The target is a bacterial protein containing a glutamine amidotransferase domain. The site is a stretch of strands and loops, with a nonpolar patch bordered by charged side chains.

Target sequence: MIQLINAYKKKEKIAQLKSFLERVAPVRVTPFRIVEAVSCAVISGSERIITEEGILPSAEDFLLKVKVPVIGICYGMQLISCVFGAQIESGDNIKGLRKVKIIRENLLTTGLPQEVMLPESHRERIISVSDKLEIFAVSKAGIELVKVKGRDIYGTQFHFERSKKYGYIVLKNFLRISGEDV

The starting binder is a 68-residue helical miniprotein: MREEYERILDEVAERARRARANGDGPASERAFRGLVSFYLFILALERSGNFRLTEEELRKLLEFFLEQ

The structures are computed, and every effect on binding is a prediction, with no measurement behind it. Each design adds mutations to the parent, the best binder so far, and a mutation always refers to the binder.

The first design combines F65M and E67A. The binder's Phe65 rests on target Val138 and Lys140, while Glu67 forms a salt bridge with target Lys99, sits near the like-charged Glu115 and hydrogen-bonds through its backbone to Lys140. The pair is expected to hurt badly, and no reliable pose emerges. A ring and a charge leave together, so neither can be singled out.

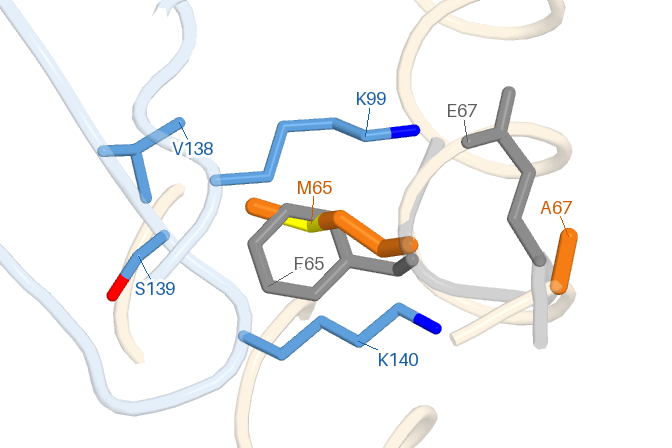
F65M and E67A overlaid on the parent's pose, with old side chains gray, new ones orange, and target Lys99, Val138, Ser139 and Lys140 blue. Here and below, any dashes link polar atoms that lie close in one sampled model; the description keeps to bonds found in a majority of the models.

Next come R47S and F64S. The binder's Arg47 hydrogen-bonds to the backbone of target Val129, and Phe64 lies across target Lys99, Lys101, Glu115, Val138 and Ser139. This is expected to hurt greatly, leaving the placement uncertain. Serine is probably too small to cover the surface that Phe64 does.

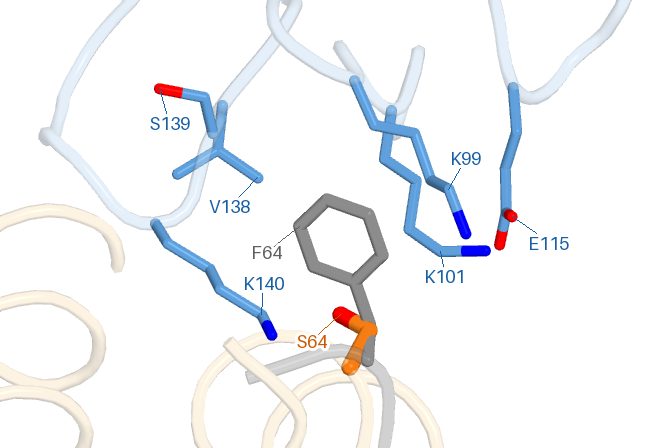
F64S on the parent's pose, near target Lys99, Lys101 and Glu115.

L45H and R47P alter the second helix, where Leu45 touches target Ile135 and Arg47 reaches the Val129 backbone. Again the mutations are expected to hurt severely, with no dependable pose. Histidine brings polarity to a greasy contact, and proline may distort the helix.

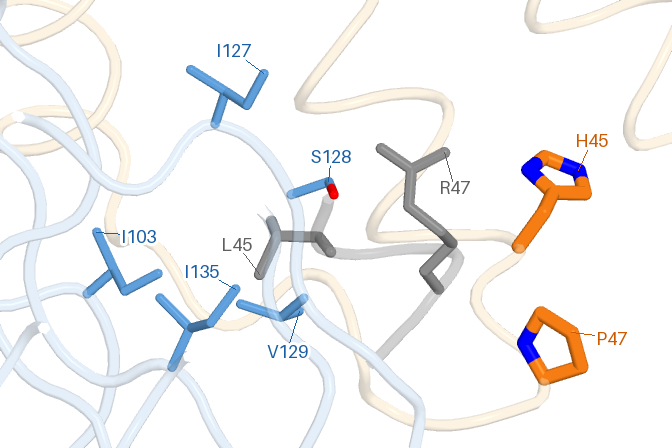
L45H and R47P on the parent's pose, near target Val129 and Ile135.

F51Y and F64M change the ring against target Ile103 and Arg104 and the ring across Lys99 and Lys101. They are expected to make little difference, and the parent stays. However, the binder adopts another pose in which neither new residue keeps a steady contact, so this says little about what the original site tolerates.

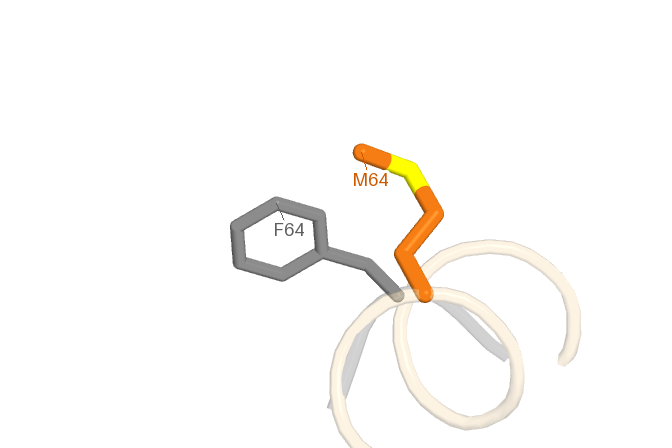
F64M with the parent overlaid on the new pose, and no target residue near enough to draw.

N50Q, K60D and F65M involve Asn50, which leans on target Glu134, Lys60, which has no lasting contact, and Phe65, on target Val138 and Lys140. The set is expected to hurt a great deal. Gln50 still meets Glu134, Asp60 gains a salt bridge with target Lys101, and Met65 touches Val138 and Ser139, but binder Phe41 loses target Ile143. A new salt bridge apparently cannot rescue this combination.

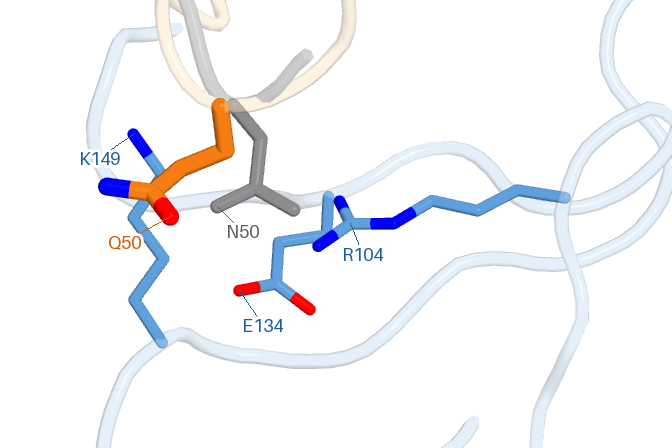
N50Q beside target Arg104, Glu134 and Lys149.

N50P and E67Q replace the binder's partners for target Glu134 and Lys99. These are expected to hurt. The pose changes and neither replacement holds a contact, perhaps because proline restricts the loop or because the charge pairing is gone.

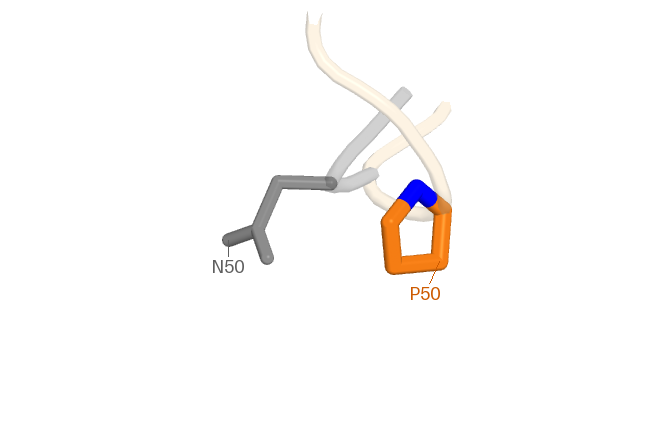
N50P with the parent overlaid on the new pose, and no target residue in drawing range.

Then come R33K, S48I and Q68E. Arg33 pairs with target Asp92, and Gln68 only brushes target Lys140. Ser48 touches target Ile135, hydrogen-bonds to the Leu133 backbone and uses its own backbone to bond with Lys149. The trio is expected to hurt heavily, and no convincing pose is found. One plausible cause is that isoleucine adds bulk and lacks serine's hydroxyl.

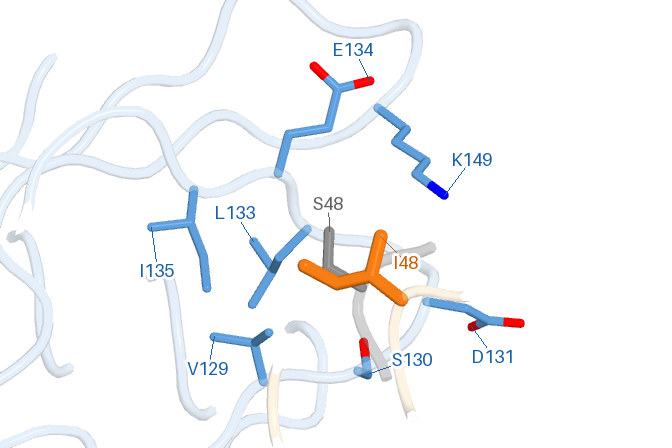
S48I among target Leu133, Ile135 and Lys149.

F41E, L45A and F64Q remove nonpolar bulk: Phe41 covers target Ile103, Ile135, Val138 and Ile143, Leu45 meets Ile135, and Phe64 spans the Lys99 and Lys101 area. This is expected to hurt. The binder moves and none of the new residues stays in contact, as one might anticipate when a greasy face turns small or polar.

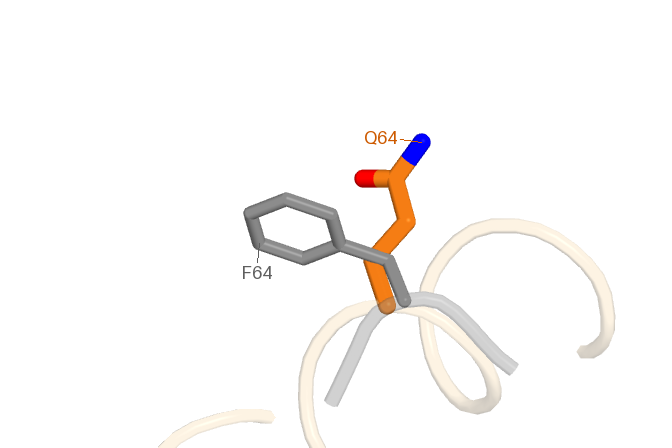
F64Q with the parent overlaid on the new pose, and no target residue close enough to show.

N50V and E67D return to the residues facing target Glu134 and Lys99. They are expected to hurt sharply, with no trustworthy placement. Aspartate keeps the charge but shortens its reach, and valine may suit the loop poorly, though either explanation is a guess.

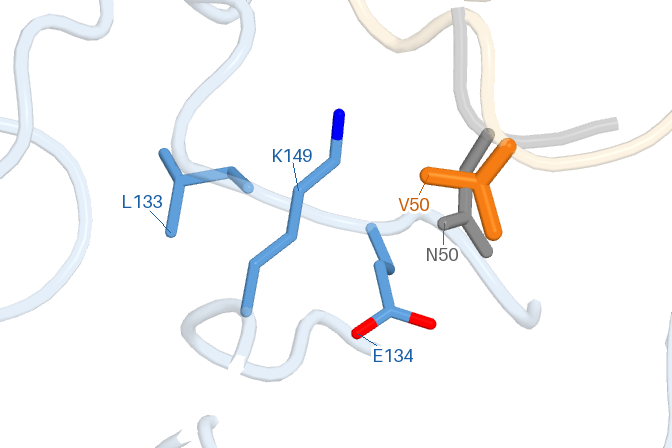
N50V beside target Leu133, Glu134 and Lys149.

L45V, F64Y and F65Y shorten the side chain on target Ile135 and add hydroxyls to the rings flanking Val138. The result is expected to hurt. Val45 keeps Ile135, Tyr64 bonds to the backbone of target Lys99 and Lys140, and Tyr65 to that of Ser139. Binder Asn50 and Phe51 also gain contacts, but Phe41 loses target Ile103 and Ile135, and Ser48 loses its Leu133 bond. The additions seem not to repay those central losses.

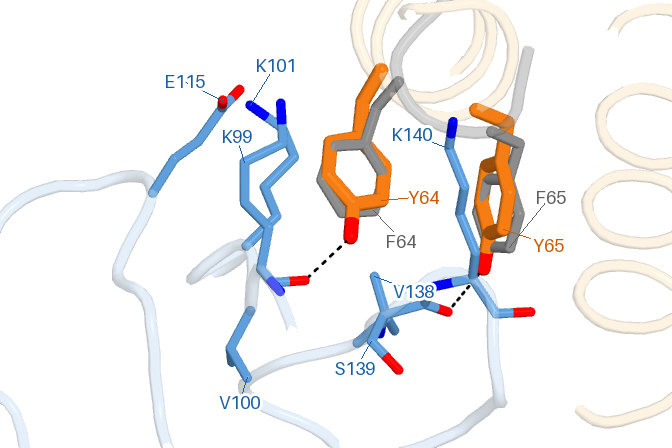
F64Y and F65Y with target Lys99, Lys101, Ser139 and Lys140.

With L45M, F51L and E67A, the affected contacts are target Ile135, the Ile103 and Arg104 pair, and Lys99 and Lys140, respectively. The combination is expected to hurt considerably and gives no settled pose. Both nonpolar swaps preserve greasiness, so shape may matter, although Glu67 changes too.

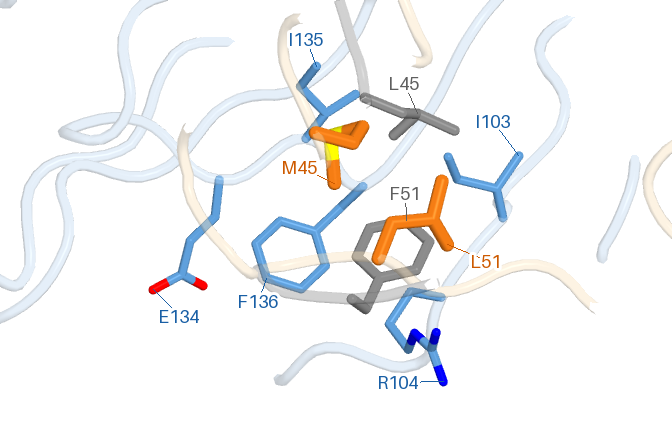
F51L and L45M on the parent's pose, near target Ile103, Arg104 and Ile135.

L45N, R47K and F64W change the residues at target Ile135, the Val129 backbone and the surface around Lys101. Expect these to hurt a lot, with the pose again unresolved. Asparagine is a poor match for isoleucine, and tryptophan may be too large.

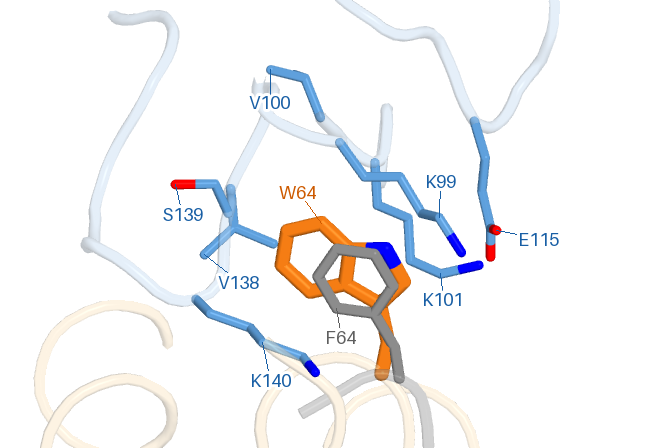
F64W on the parent's pose, near target Lys99, Lys101 and Glu115.

Another design joins F41I, in the middle of the target's nonpolar patch, with E67A, at the Lys99 salt bridge. It is expected to help and becomes the parent. Ile41 settles against target Val138 and Gly142, Ala67 keeps the backbone bond to Lys140, and binder Phe65 gains target Ser139. Isoleucine may fit more comfortably, and alanine avoids repulsion from target Glu115. E67A also appeared in two poor designs, so its value may depend on its partners.

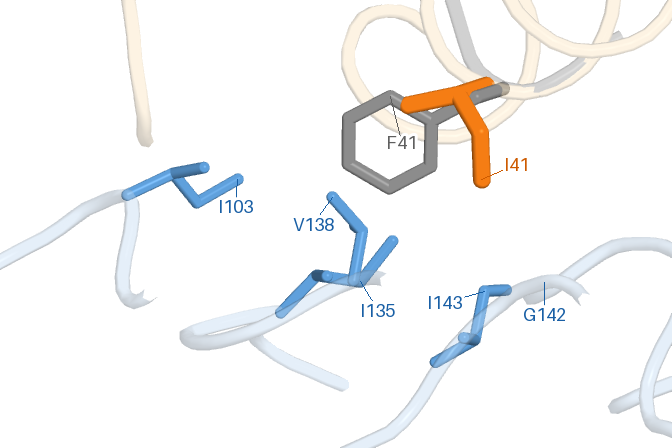
F41I among target Ile103, Ile135, Val138, Gly142 and Ile143.

On this parent, G49A, N50F and A67F enlarge Gly49, which has no steady contact, Asn50, now against target Lys149, and Ala67, bonded to target Lys140. They are expected to hurt badly. Ala49 reaches target Asp131, Leu133 and Lys149, and Phe50 meets Glu134, but Phe67 makes no lasting contact. Despite gains elsewhere, binder Ser48 loses its bonds to Leu133 and Lys149, suggesting that the bulkier loop displaces it.

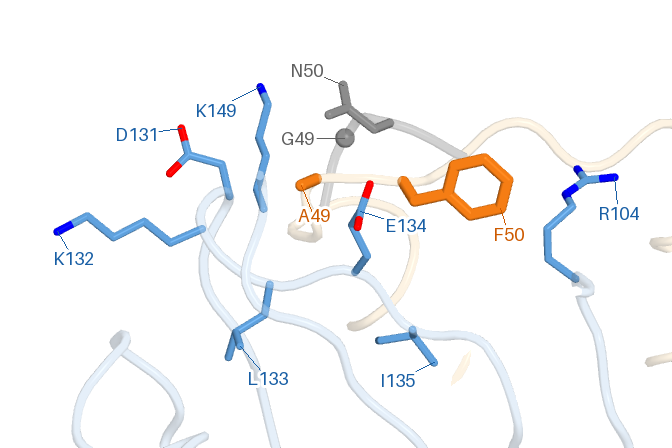
N50F and G49A near target Asp131, Leu133, Glu134 and Lys149.

A44R, S48A and L61H follow. Ala44 grazes target Val129, Ile135 and Ile143, Ser48 bonds to Leu133 and Lys149, and Leu61 lies against Lys101. This is expected to hurt severely, and the binder has no clear pose. Arginine may crowd a nonpolar spot, while alanine cannot supply the hydroxyl bond.

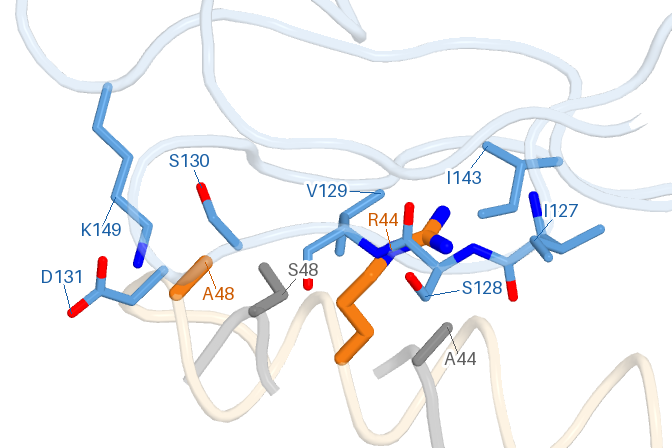
S48A and A44R on the parent's pose, near target Val129, Ile143 and Lys149.

In A19V, L40R and R47A, neither Ala19 nor Leu40 has a steady target contact, and Arg47 now only skims the target from Ser128 to Asp131. The set is expected to help, and all three carry forward into a new parent. Arg40 forms a salt bridge with target Glu89, Ala47 stays lightly against the loop, and Val19 remains out of contact. The added charge pair is the likeliest reason, though it is not tested alone.

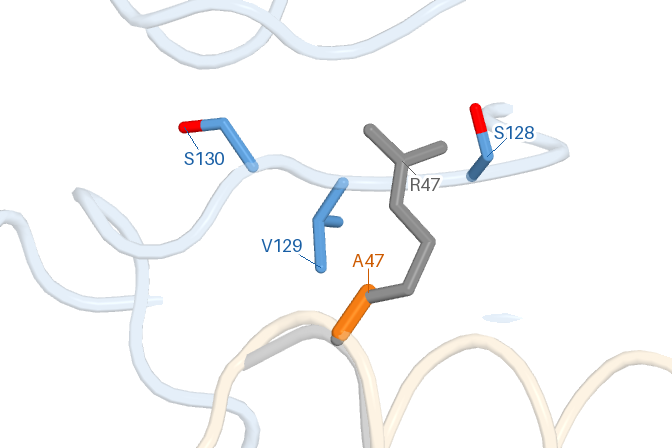
R47A beside target Ser128, Val129 and Ser130.

R33L, L45V and A67L act on the salt bridge to target Asp92, the contact with Ile103 and Ile135, and the backbone bond to Lys140. They are expected to hurt. Leu67 keeps its bond and binder Leu61 gains target Ile103, but Leu33 loses contact and Val45 hardly reaches the isoleucines. Lost charge pairing and looser packing could both contribute.

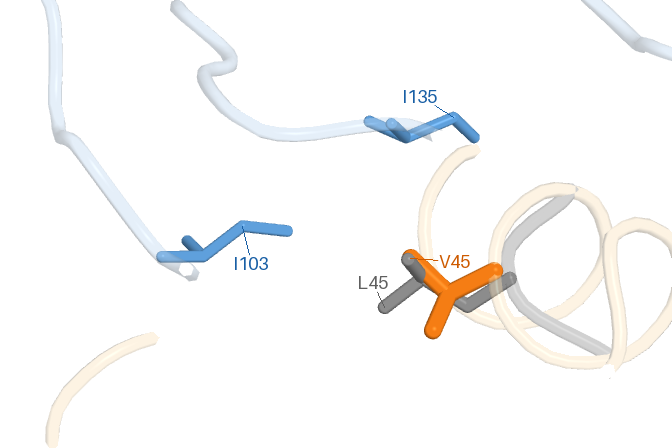
L45V opposite target Ile103 and Ile135.

R33E, A47P and Q68L change the partner of target Asp92 and the residues skimming the Val129 loop and Lys140. Together they are expected to hurt greatly. Glu33 has no steady contact, Pro47 and Leu68 touch only lightly, and binder Ser48 loses its bond to target Leu133. Charge reversal probably repels Asp92, and proline may shift the neighboring serine.

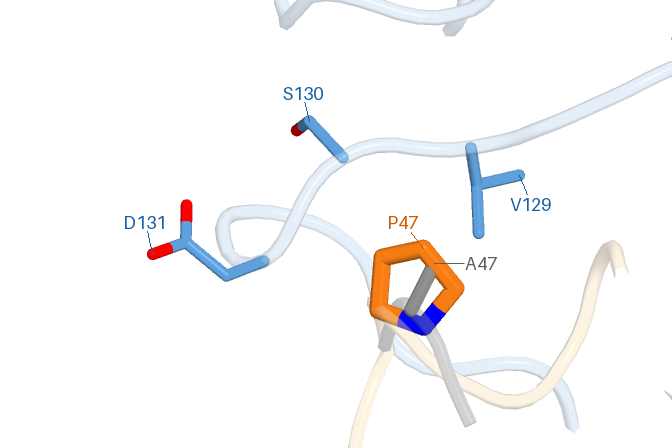
A47P beside target Val129, Ser130 and Asp131.

The best design overall carries A19V, L40R, F41I, R47A and E67A. It has a confidently modelled interface and is predicted to bind far better than the start.

Final sequence: MREEYERILDEVAERARRVRANGDGPASERAFRGLVSFYRIILALEASGNFRLTEEELRKLLEFFLAQ

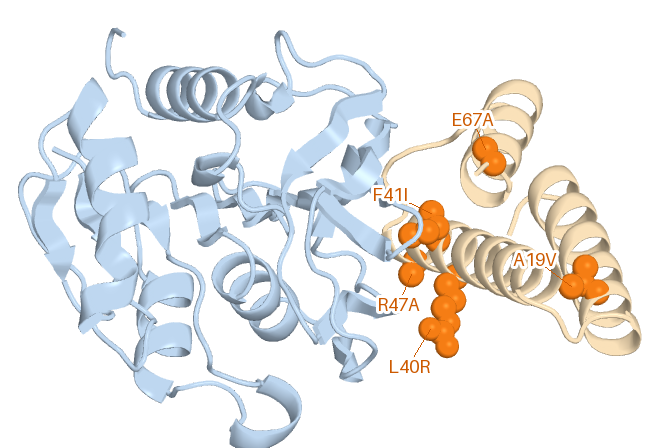
The final complex, with the target pale blue, the binder pale orange and the side chains changed from the start as orange spheres.

For this target, the predictions favor a nonpolar center, with binder Ile41 against target Val138, Gly142 and Ile143, and Leu45 against Ile103 and Ile135. Around it, they favor Phe51 at target Ile103 and Arg104, Leu61 and Phe64 at Lys101, and Phe65 along Val138 to Lys140. At the rim, binder Arg33 and Arg40 pair with target Asp92 and Glu89, Ser37 and Ser48 bond to the backbone of Lys140 and Leu133, and Asn50 bonds to Glu134. Alanine suffices at binder positions 47 and 67.

The predictions disfavor polar or shortened side chains at binder position 45, proline at 47, loss of Arg33 or the Ser48 hydroxyl, and extra bulk at 49 and 50. Because the mutations always come in groups, these preferences are inferences from combinations.